# Nanobody mutations at the surface of FliS

The target is the flagellar secretion chaperone FliS from Desulfitibacter: MNAKLNAYKKNQVNTVSKEKLVLMLYDGAIKYLNKSLEVIDNNNPSEAHNHLISSQDIIIGLMSGINFEVGKLGEDLFNLYEYMHHRLVEANTTKDKDIVEEVLNMVKELREAWVQIIGTQKLQPKPYQDREAPATVAINQ

The starting nanobody, numbered sequentially along its chain: QVQLQESGGGLVQAGGSLRLSCAVSGITSSILIEYWYRQAPGKQRELVAIILLLGTTFYADSAKGRFTISRDNTKNTVYLQMDNLKPEDTAVYYCNAQTLGRSYWGQGTQVTVSS

This is the structural model for those sequences.
């Protein structure tokens, strides 16, 4: 019956969703980057454009969710995403596969690092949330 | 400043459809991600769908094929079209809008699917 405490159900929902969200975004970026490589090889720049736009869209989404409370790591990650976005814009303009591959490899590395963090689990580093506070507190407290 | 108002919820029979709306006021072009989440009684709130700045979408497995997120930038409104509804879709549905460094929640709209 009540085996629970209201506790504060504060719903750490954002926290759990955020971890899953990041993996979803990395997997999406990998998918779209791979698709762009395929269609560039098949001389379909219009379809390559669409996949690269989706990849850029995903990187922007990742940047918007950076938690700067983790200090320099957050700043470094933001700068890395910003670099990746800039590179993807260039790749889309030139259809340069080498640039696409560069960014693809970076996303794969980030994904692996993220999986290891989740796997060793520390549900923690982000207890910051706040429901009564402005929503932005949940992102960059 | 920014406010999100969900609407469109209600009672519907299984198999039916609803379209939820989330009207955003107080801001326009700086929203980078918009989400729909839902929370059933006694459960954790879960992601349902995402739409990114340039239109890229993602869906939770439970929503794929049945739900569609979309956005009308001229009305600053995000929609969730829900088709083939099931009783397990019963929940309060929340929209969320994320700008650079900030996130905003609506108050939620109840969806109840009866068998």
């Amino acid at each position: 019956m009540n085996a629970k405490l209201n506790a504060y159900k504060k719903n750490q929902v954002n926290t759990v969703s955020k971890e899953k969200l990041v993996l979803m975004l990395y997997d999406g970026a990998i998918k779209y980057l791979n698709k762009s490589l395929e269609v560039i090889d098949n001389n379909n720049p219009s379809e390559a454009h669409n996949h690269l736009i989706s990849s850029q869209d995903i990187i922007i989404g990742l940047m918007s969710g950076i938690n700067f409370e983790v200090g320099k790591l957050g700043e470094d990650l933001f700068n890395l995403y910003e670099y990746m976005h800039h590179r993807l814009v260039e790749a889309n303009t030139t259809k340069d596969k080498d640039i696409v591959e560069e960014v693809l490899n970076m996303v794969k590395e980030l994904r692996e690092a993220w999986v290891q963090i989740i796997g060793t689990q520390k549900l923690q580093p982000k207890p910051y949330q706040d429901r009564e506070a402005p929503a932005t507190v949940a992102i960059n407290q | 400043q920014v406010q999100l108002q969900e609407s469109g919820g209600g009672l519907v029979q299984a198999g039916g459809s609803l379209r939820l709306s989330c009207a955003v006021s107080g801001i326009t072009s700086s929203i980078l991600i918009e989400y729909w989440y839902r929370q059933a009684p006694g459960k954790q709130r879960e992601l349902v769908a995402i739409i990114l700045l340039l239109g890229t979408t993602f869906y939770a497995d439970s929503a794929k094929g049945r739900f569609t997120i979309s956005r009308d930038n001229t009305k600053n409104t995000v929609y969730l079209q829900m088709d083939n509804l099931k009783p397990e879709d019963t929940a309060v549905y929340y929209c969320n809008a994320q700008t650079l460094g900030r996130s905003y929640w609506g108050q939620g709209t109840q969806v109840t699917v009866s068998s």

All structures and outcomes here come from computation, and no affinity was measured.

## The CDR2 turn and the end of CDR3

The first design carried L54->G, which was predicted to be severely harmful. In the starting nanobody, this CDR2 leucine rested against target I53 and D57, and its backbone formed a hydrogen bond with D57. With glycine, no reliable binding pose emerged. Lost packing and a more flexible turn may have mattered in this sequence context. The starting nanobody remained the working design.

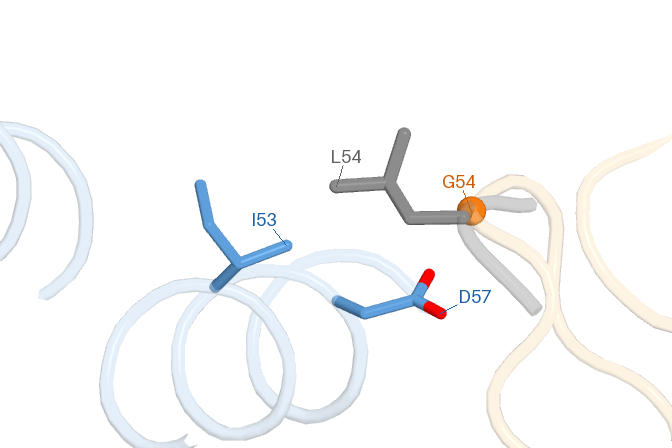
L54->G beside target I53 and D57, with the old side chain in gray, the new one in orange and target residues in blue. These views use one predicted model apiece and draw its polar contacts as dashes; the description keeps to bonds found in a majority of the models.

S103->E, in CDR3, was computed to be favorable. The serine had made no consistent contact with the target, whereas the glutamate formed a salt bridge with target K18, and the pose shifted. Its longer, negatively charged side chain probably reached a positive partner that serine could not use. This became the working design.

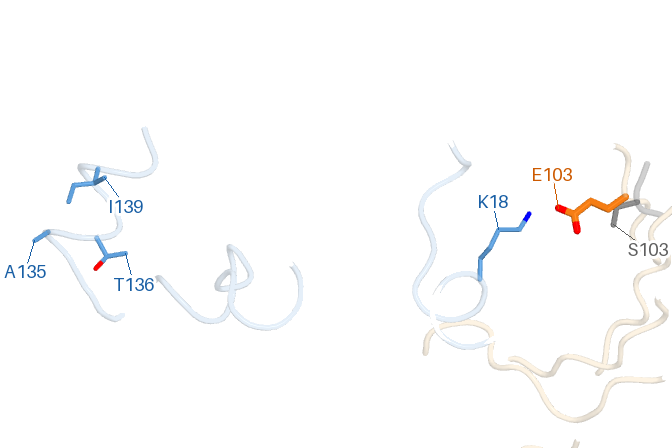
S103->E with target K18, A135, T136 and I139.

## Side chains facing target L21 and I58

L52->P, in CDR2, was predicted to be highly damaging. The leucine had lain against target D57 and I58, but the proline variant could not be placed with confidence. Proline has less reach and restricts the backbone, so it may have disturbed both the packing and the adjoining turn. The mutation was dropped.

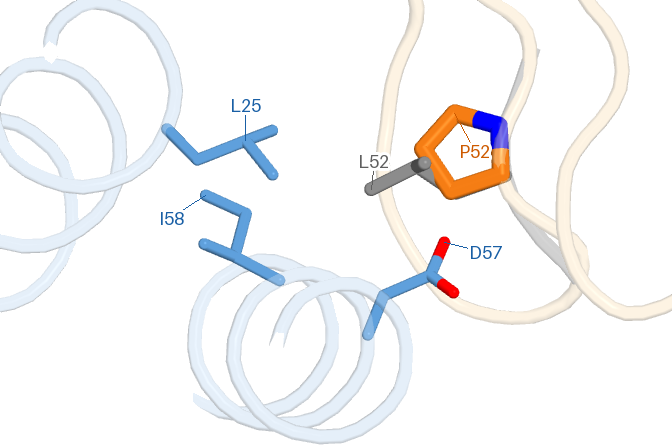
L52->P laid onto the working design's pose, with target L25, D57 and I58.

With Y35->D, at the end of CDR1, the nanobody was expected to be a much weaker binder. The tyrosine had covered target L21, and without it there was no dependable pose. A short, charged aspartate is a poor partner for leucine, which suggested that the broad ring was useful here. Y35 stayed.

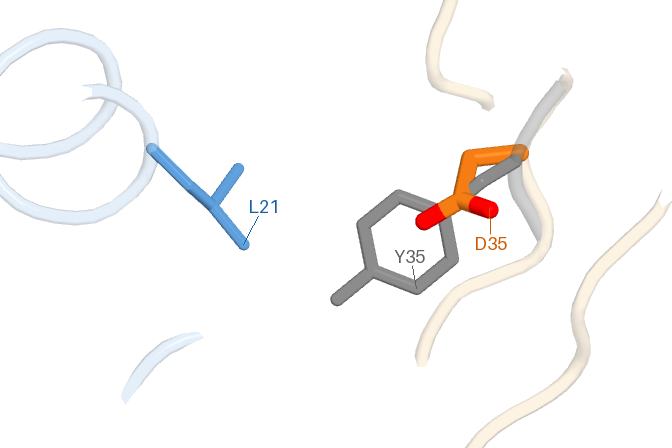
Y35->D laid onto the working design's pose, with target L21.

The next design, L52->R/L53->K/T99->I, underperformed badly in silico and was discarded. In the working design, binder L52 met target D57 and I58, binder L53 touched target I60 and hydrogen-bonded to D57 through its backbone, and T99 in CDR3 only grazed target S64. The variant had no convincing pose. Placing positive charges near an aspartate can look attractive, but here it meant giving up hydrophobic side chains that lay against isoleucines. This design could not separate the effects of its mutations.

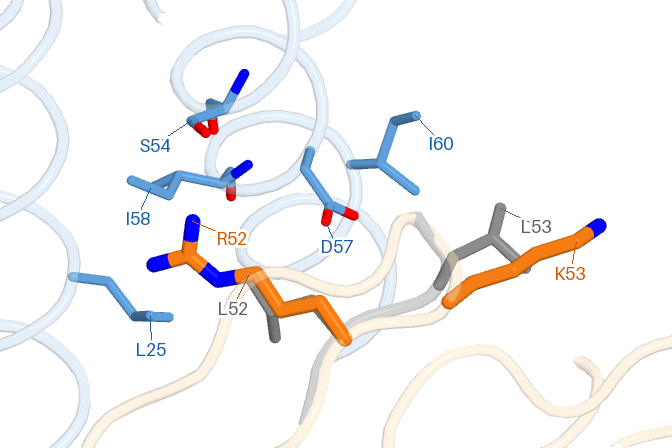
L52->R/L53->K laid onto the working design's pose, with target L25, S54, D57, I58 and I60.

I50->T, at the start of CDR2, was computed to be strongly unfavorable. Like Y35, this isoleucine had been in contact with target L21, and its replacement left the pose uncertain. Threonine keeps the branched shape but is smaller and carries a hydroxyl, which probably suited this nonpolar patch poorly. I50 was retained.

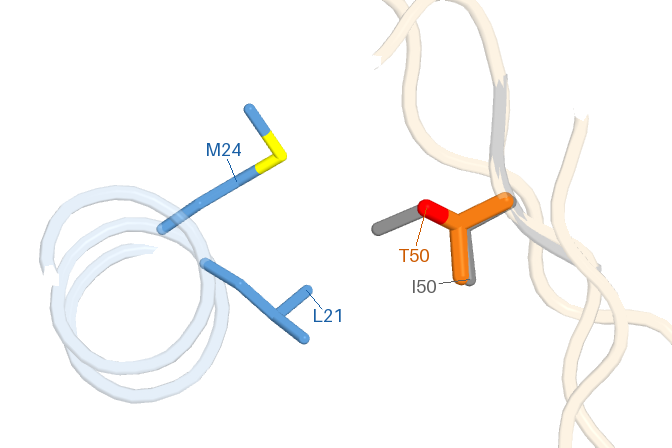
I50->T laid onto the working design's pose, with target L21 and M24.

## Along CDR2 and across to CDR3

L53->V/G55->Y/L100->I was predicted to be harmful. In CDR2, the valine still touched target I60, and positions 53 and 55 kept their backbone hydrogen bonds to target D57. In CDR3, L100 had leaned on target F68, whereas the isoleucine met target S64. The pose moved, and binder T56 gained a hydrogen bond to target S54. Trading an aromatic partner for a small polar one may have been costly, but no mutation was tested alone. The working design was unchanged.

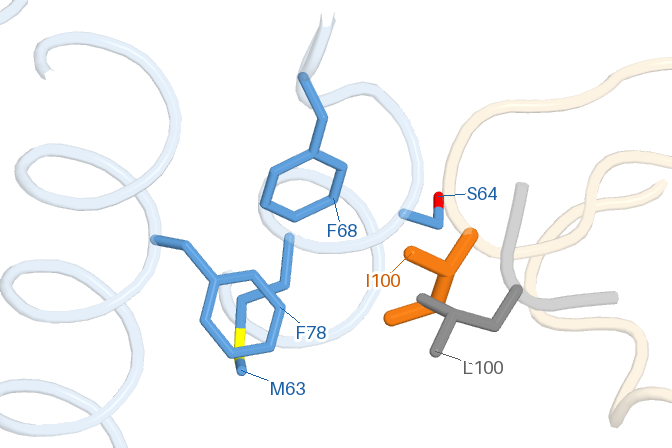
L100->I with target M63, S64, F68 and F78.

F58->I, in CDR2, underperformed in silico. The phenylalanine had spanned target M24, L25, G28 and I58. The isoleucine kept the larger partners but no longer reached G28, where the absence of a side chain leaves room for a ring.

As the pose shifted, binder L47, I50 and L52 picked up target L21, M24 and L25, respectively. However, binder L53 left target I60, and Q98 in CDR3 lost its hydrogen bond to the backbone of target S64. In this background the losses apparently outweighed the gains, and the mutation was not adopted.

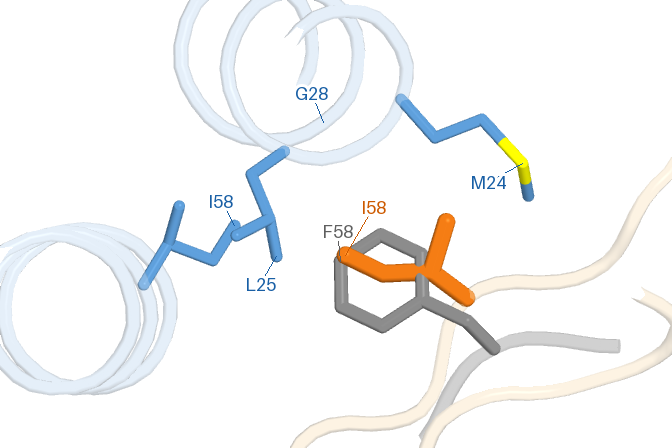
Binder F58->I with target M24, L25, G28 and I58.

L54->P was predicted to be very damaging and was set aside. No credible pose remained in which to look for the leucine's packing against target I53 and D57 or its backbone bond to D57. Proline lacks the backbone NH that can donate a hydrogen bond to an aspartate, and its ring may also have distorted the turn.

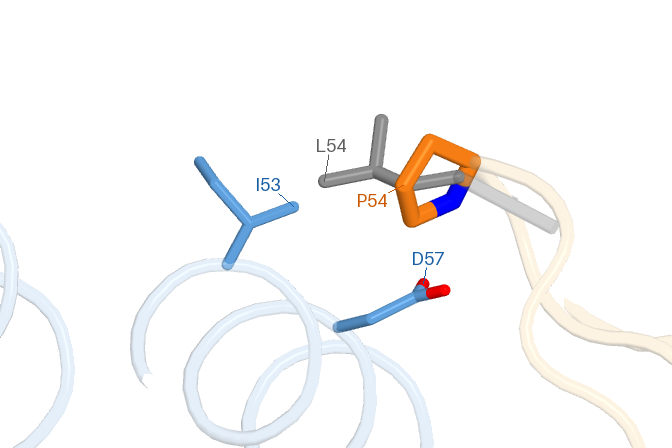
L54->P laid onto the working design's pose, with target I53 and D57.

The F58->M design was expected to be a weaker binder. Methionine held on to target I58 but lost the ring's contacts with target M24, L25 and G28. In the altered pose, binder T56 gained packing and a hydrogen bond with target S54, while binder Q98 lost a hydrogen bond to target S64. Hydrophobicity alone seemed insufficient if the side chain did not cover the patch. The working design still differed from the start only by S103->E.

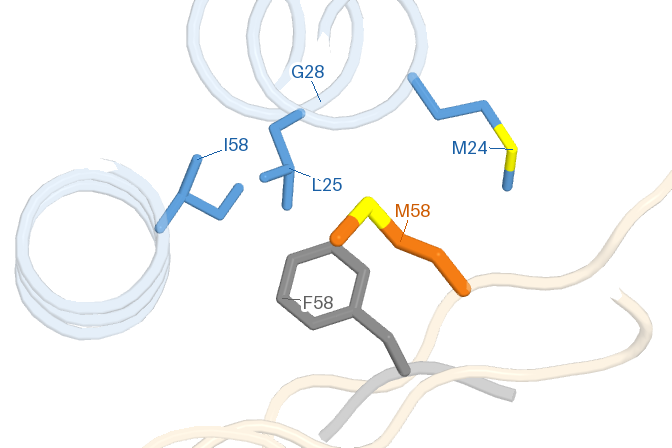
F58->M with target M24, L25, G28 and I58.

## CDR1 and the neighboring loops

L32->F, in CDR1, was predicted to be helpful. In the working design the leucine touched only target S64, whereas the phenylalanine also reached target I60. The pose adjusted, with binder L53 giving up I60 and binder Q98 losing its bond to the S64 backbone. The larger ring appeared to take over the hydrophobic contact with I60, which may have more than repaid those losses. L32->F joined S103->E in the working design.

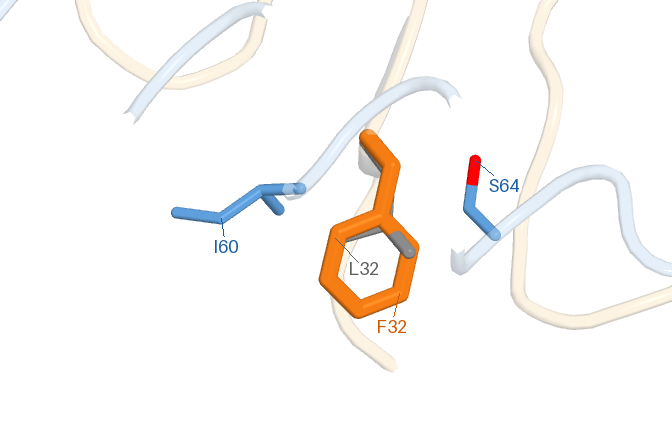
L32->F with target I60 and S64, the earlier binder laid onto the new pose.

One position along, I33->L was computed to be unfavorable. The leucine preserved the contact with target G61 and added target L21. The nanobody also shifted, bringing binder L47 onto target L21 and binder L52 onto target L25, while binder L54 lost target I53. These mostly added contacts did not readily explain the result. The mutation was not kept.

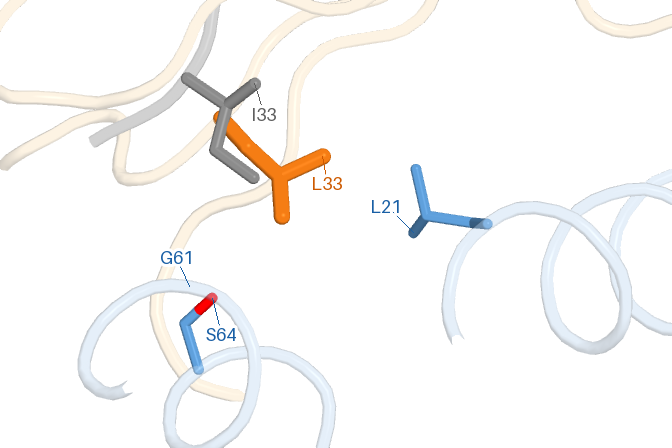
I33->L with target L21, G61 and S64.

L52->R, this time alone, was predicted to be severely harmful. The leucine's fit against target D57 and I58 gave way to a complex with no trustworthy pose. Together with the proline result, this suggested that position 52 needed a nonpolar side chain of leucine's shape, even with an acidic residue close by. L52 stayed in the working design.

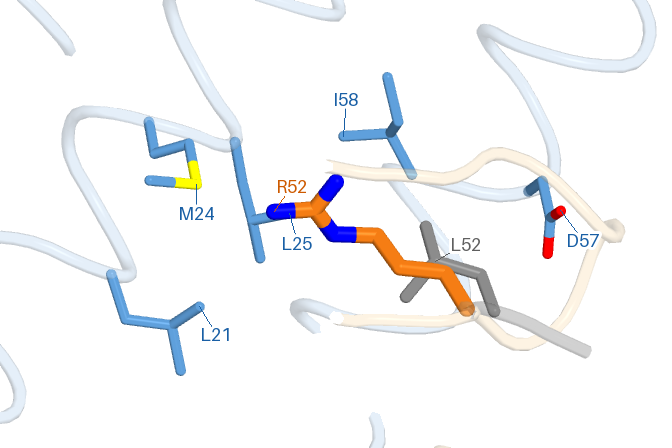
L52->R laid onto the working design's pose, with target L21, M24, L25, D57 and I58.

The combination I33->L/L54->G/F58->I outperformed the working design in silico. Binder L33 maintained the contact with target G61. G54 gave up the leucine's packing but preserved the backbone hydrogen bond to target D57. Binder I58 now covered target M24, L25, G28 and I58, just as the phenylalanine had. In the shifted pose, framework L47 gained target K20 and L21, and binder I50 gained target M24, although binder L53 lost its backbone bond to D57.

Each of these mutations had been computed to be unfavorable alone, L54->G strongly so, although L54->G and F58->I had been tested before F32 was present. Together, they may have let the nanobody settle differently against the hydrophobic patch. No single mutation could take the credit, and all three entered the working design.

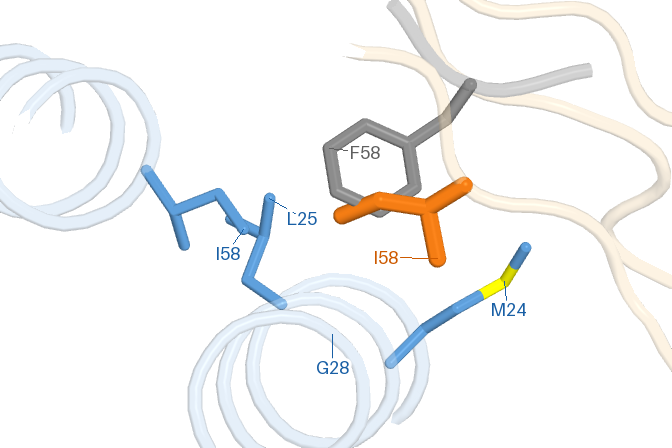
Binder F58->I, from the combined design, with target M24, L25, G28 and I58.

Y35->I/T56->H/R102->F was expected to make a far weaker binder and was not carried forward. Y35 had rested on target L21, and R102 in CDR3 had no lasting target contact. T56 in CDR2 had nestled among target Y32, S54, D57 and I58, hydrogen-bonding to S54 and D57. The variant gave no reliable pose. A bulky histidine might not fit the threonine's niche, and losing the tyrosine ring could also have hurt, but the causes were not isolated.

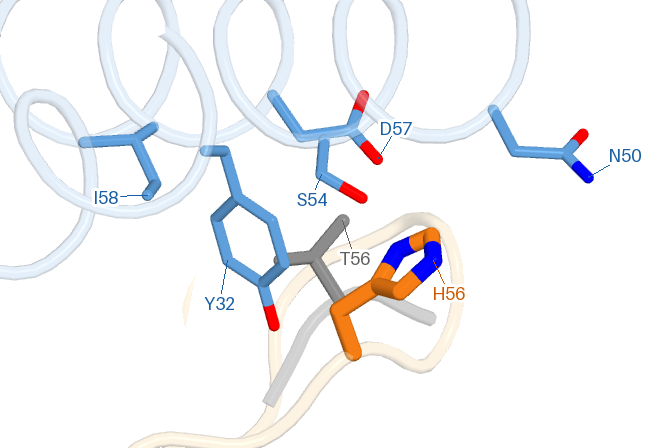
T56->H laid onto the working design's pose, with target Y32, N50, S54, D57 and I58.

L33->Q was predicted to be harmful. The glutamine exchanged the leucine's packing on target G61 for a hydrogen bond to target S64. Meanwhile, binder F32 lost target I60 and S64, and binder L47 lost target K20. The new polar bond apparently did not make up for the packing lost around it, so L33 remained.

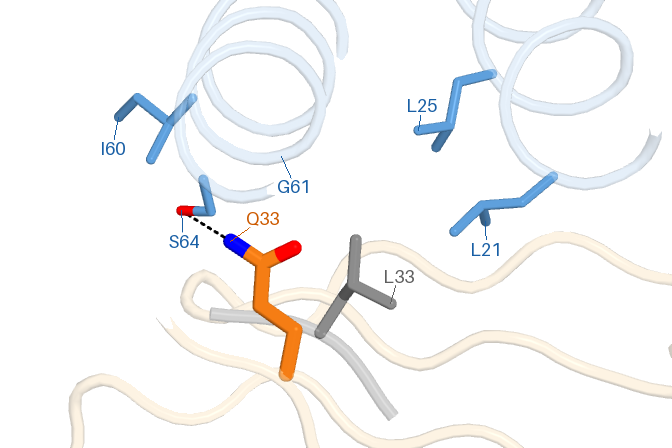
L33->Q with target L21, L25, I60, G61 and S64.

## What the FliS surface wants

The best design overall carried L32->F/I33->L/L54->G/F58->I/S103->E. It was expected to be a much stronger binder than the starting nanobody, and its interface was modelled with confidence.

Its sequence was: QVQLQESGGGLVQAGGSLRLSCAVSGITSSIFLEYWYRQAPGKQRELVAIILLGGTTIYADSAKGRFTISRDNTKNTVYLQMDNLKPEDTAVYYCNAQTLGREYWGQGTQVTVSS

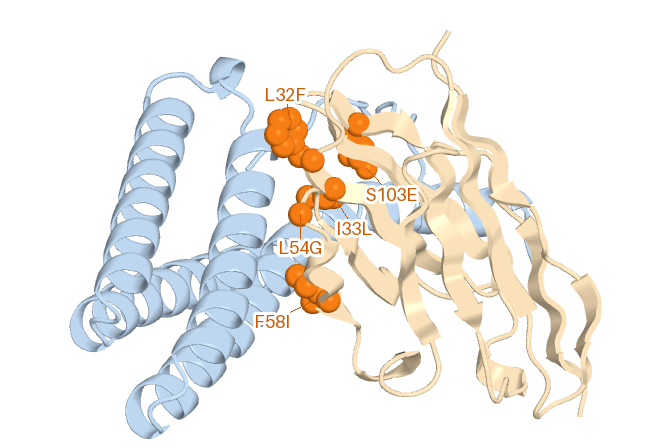
The final complex, with the target in pale blue, the binder in pale orange and side chains that differ from the start as orange spheres.

The predictions favored hydrophobic coverage of the helical patch formed by target L21, M24, L25, G28 and I58. Binder Y35, L47, I50, L52 and I58 supplied it, and charged or polar replacements at 35, 50 or 52 were predicted to be very damaging. Beside this patch, the preference was for an aromatic residue at binder position 32, over target I60 and S64, and an aliphatic one at 33, against target G61.

Polar groups fitted at specific sites. Target D57 took backbone hydrogen bonds from binder residues 54 to 56, and the small, hydroxyl-bearing T56 bonded to target S54 and D57. Binder Q98 and G101 bonded to target S64, while an acidic residue at 103 paired with target K18. At the edge, framework Q44 and R45 touched target V13, with R45 also bonding to target N14.

The predictions argued against proline at binder positions 52 and 54, methionine at 58, and trading hydrophobic packing for a charge or a lone hydrogen bond. They favored L33, G54 and I58 as a set in the presence of F32 and E103, so these residues should not be assumed to help individually.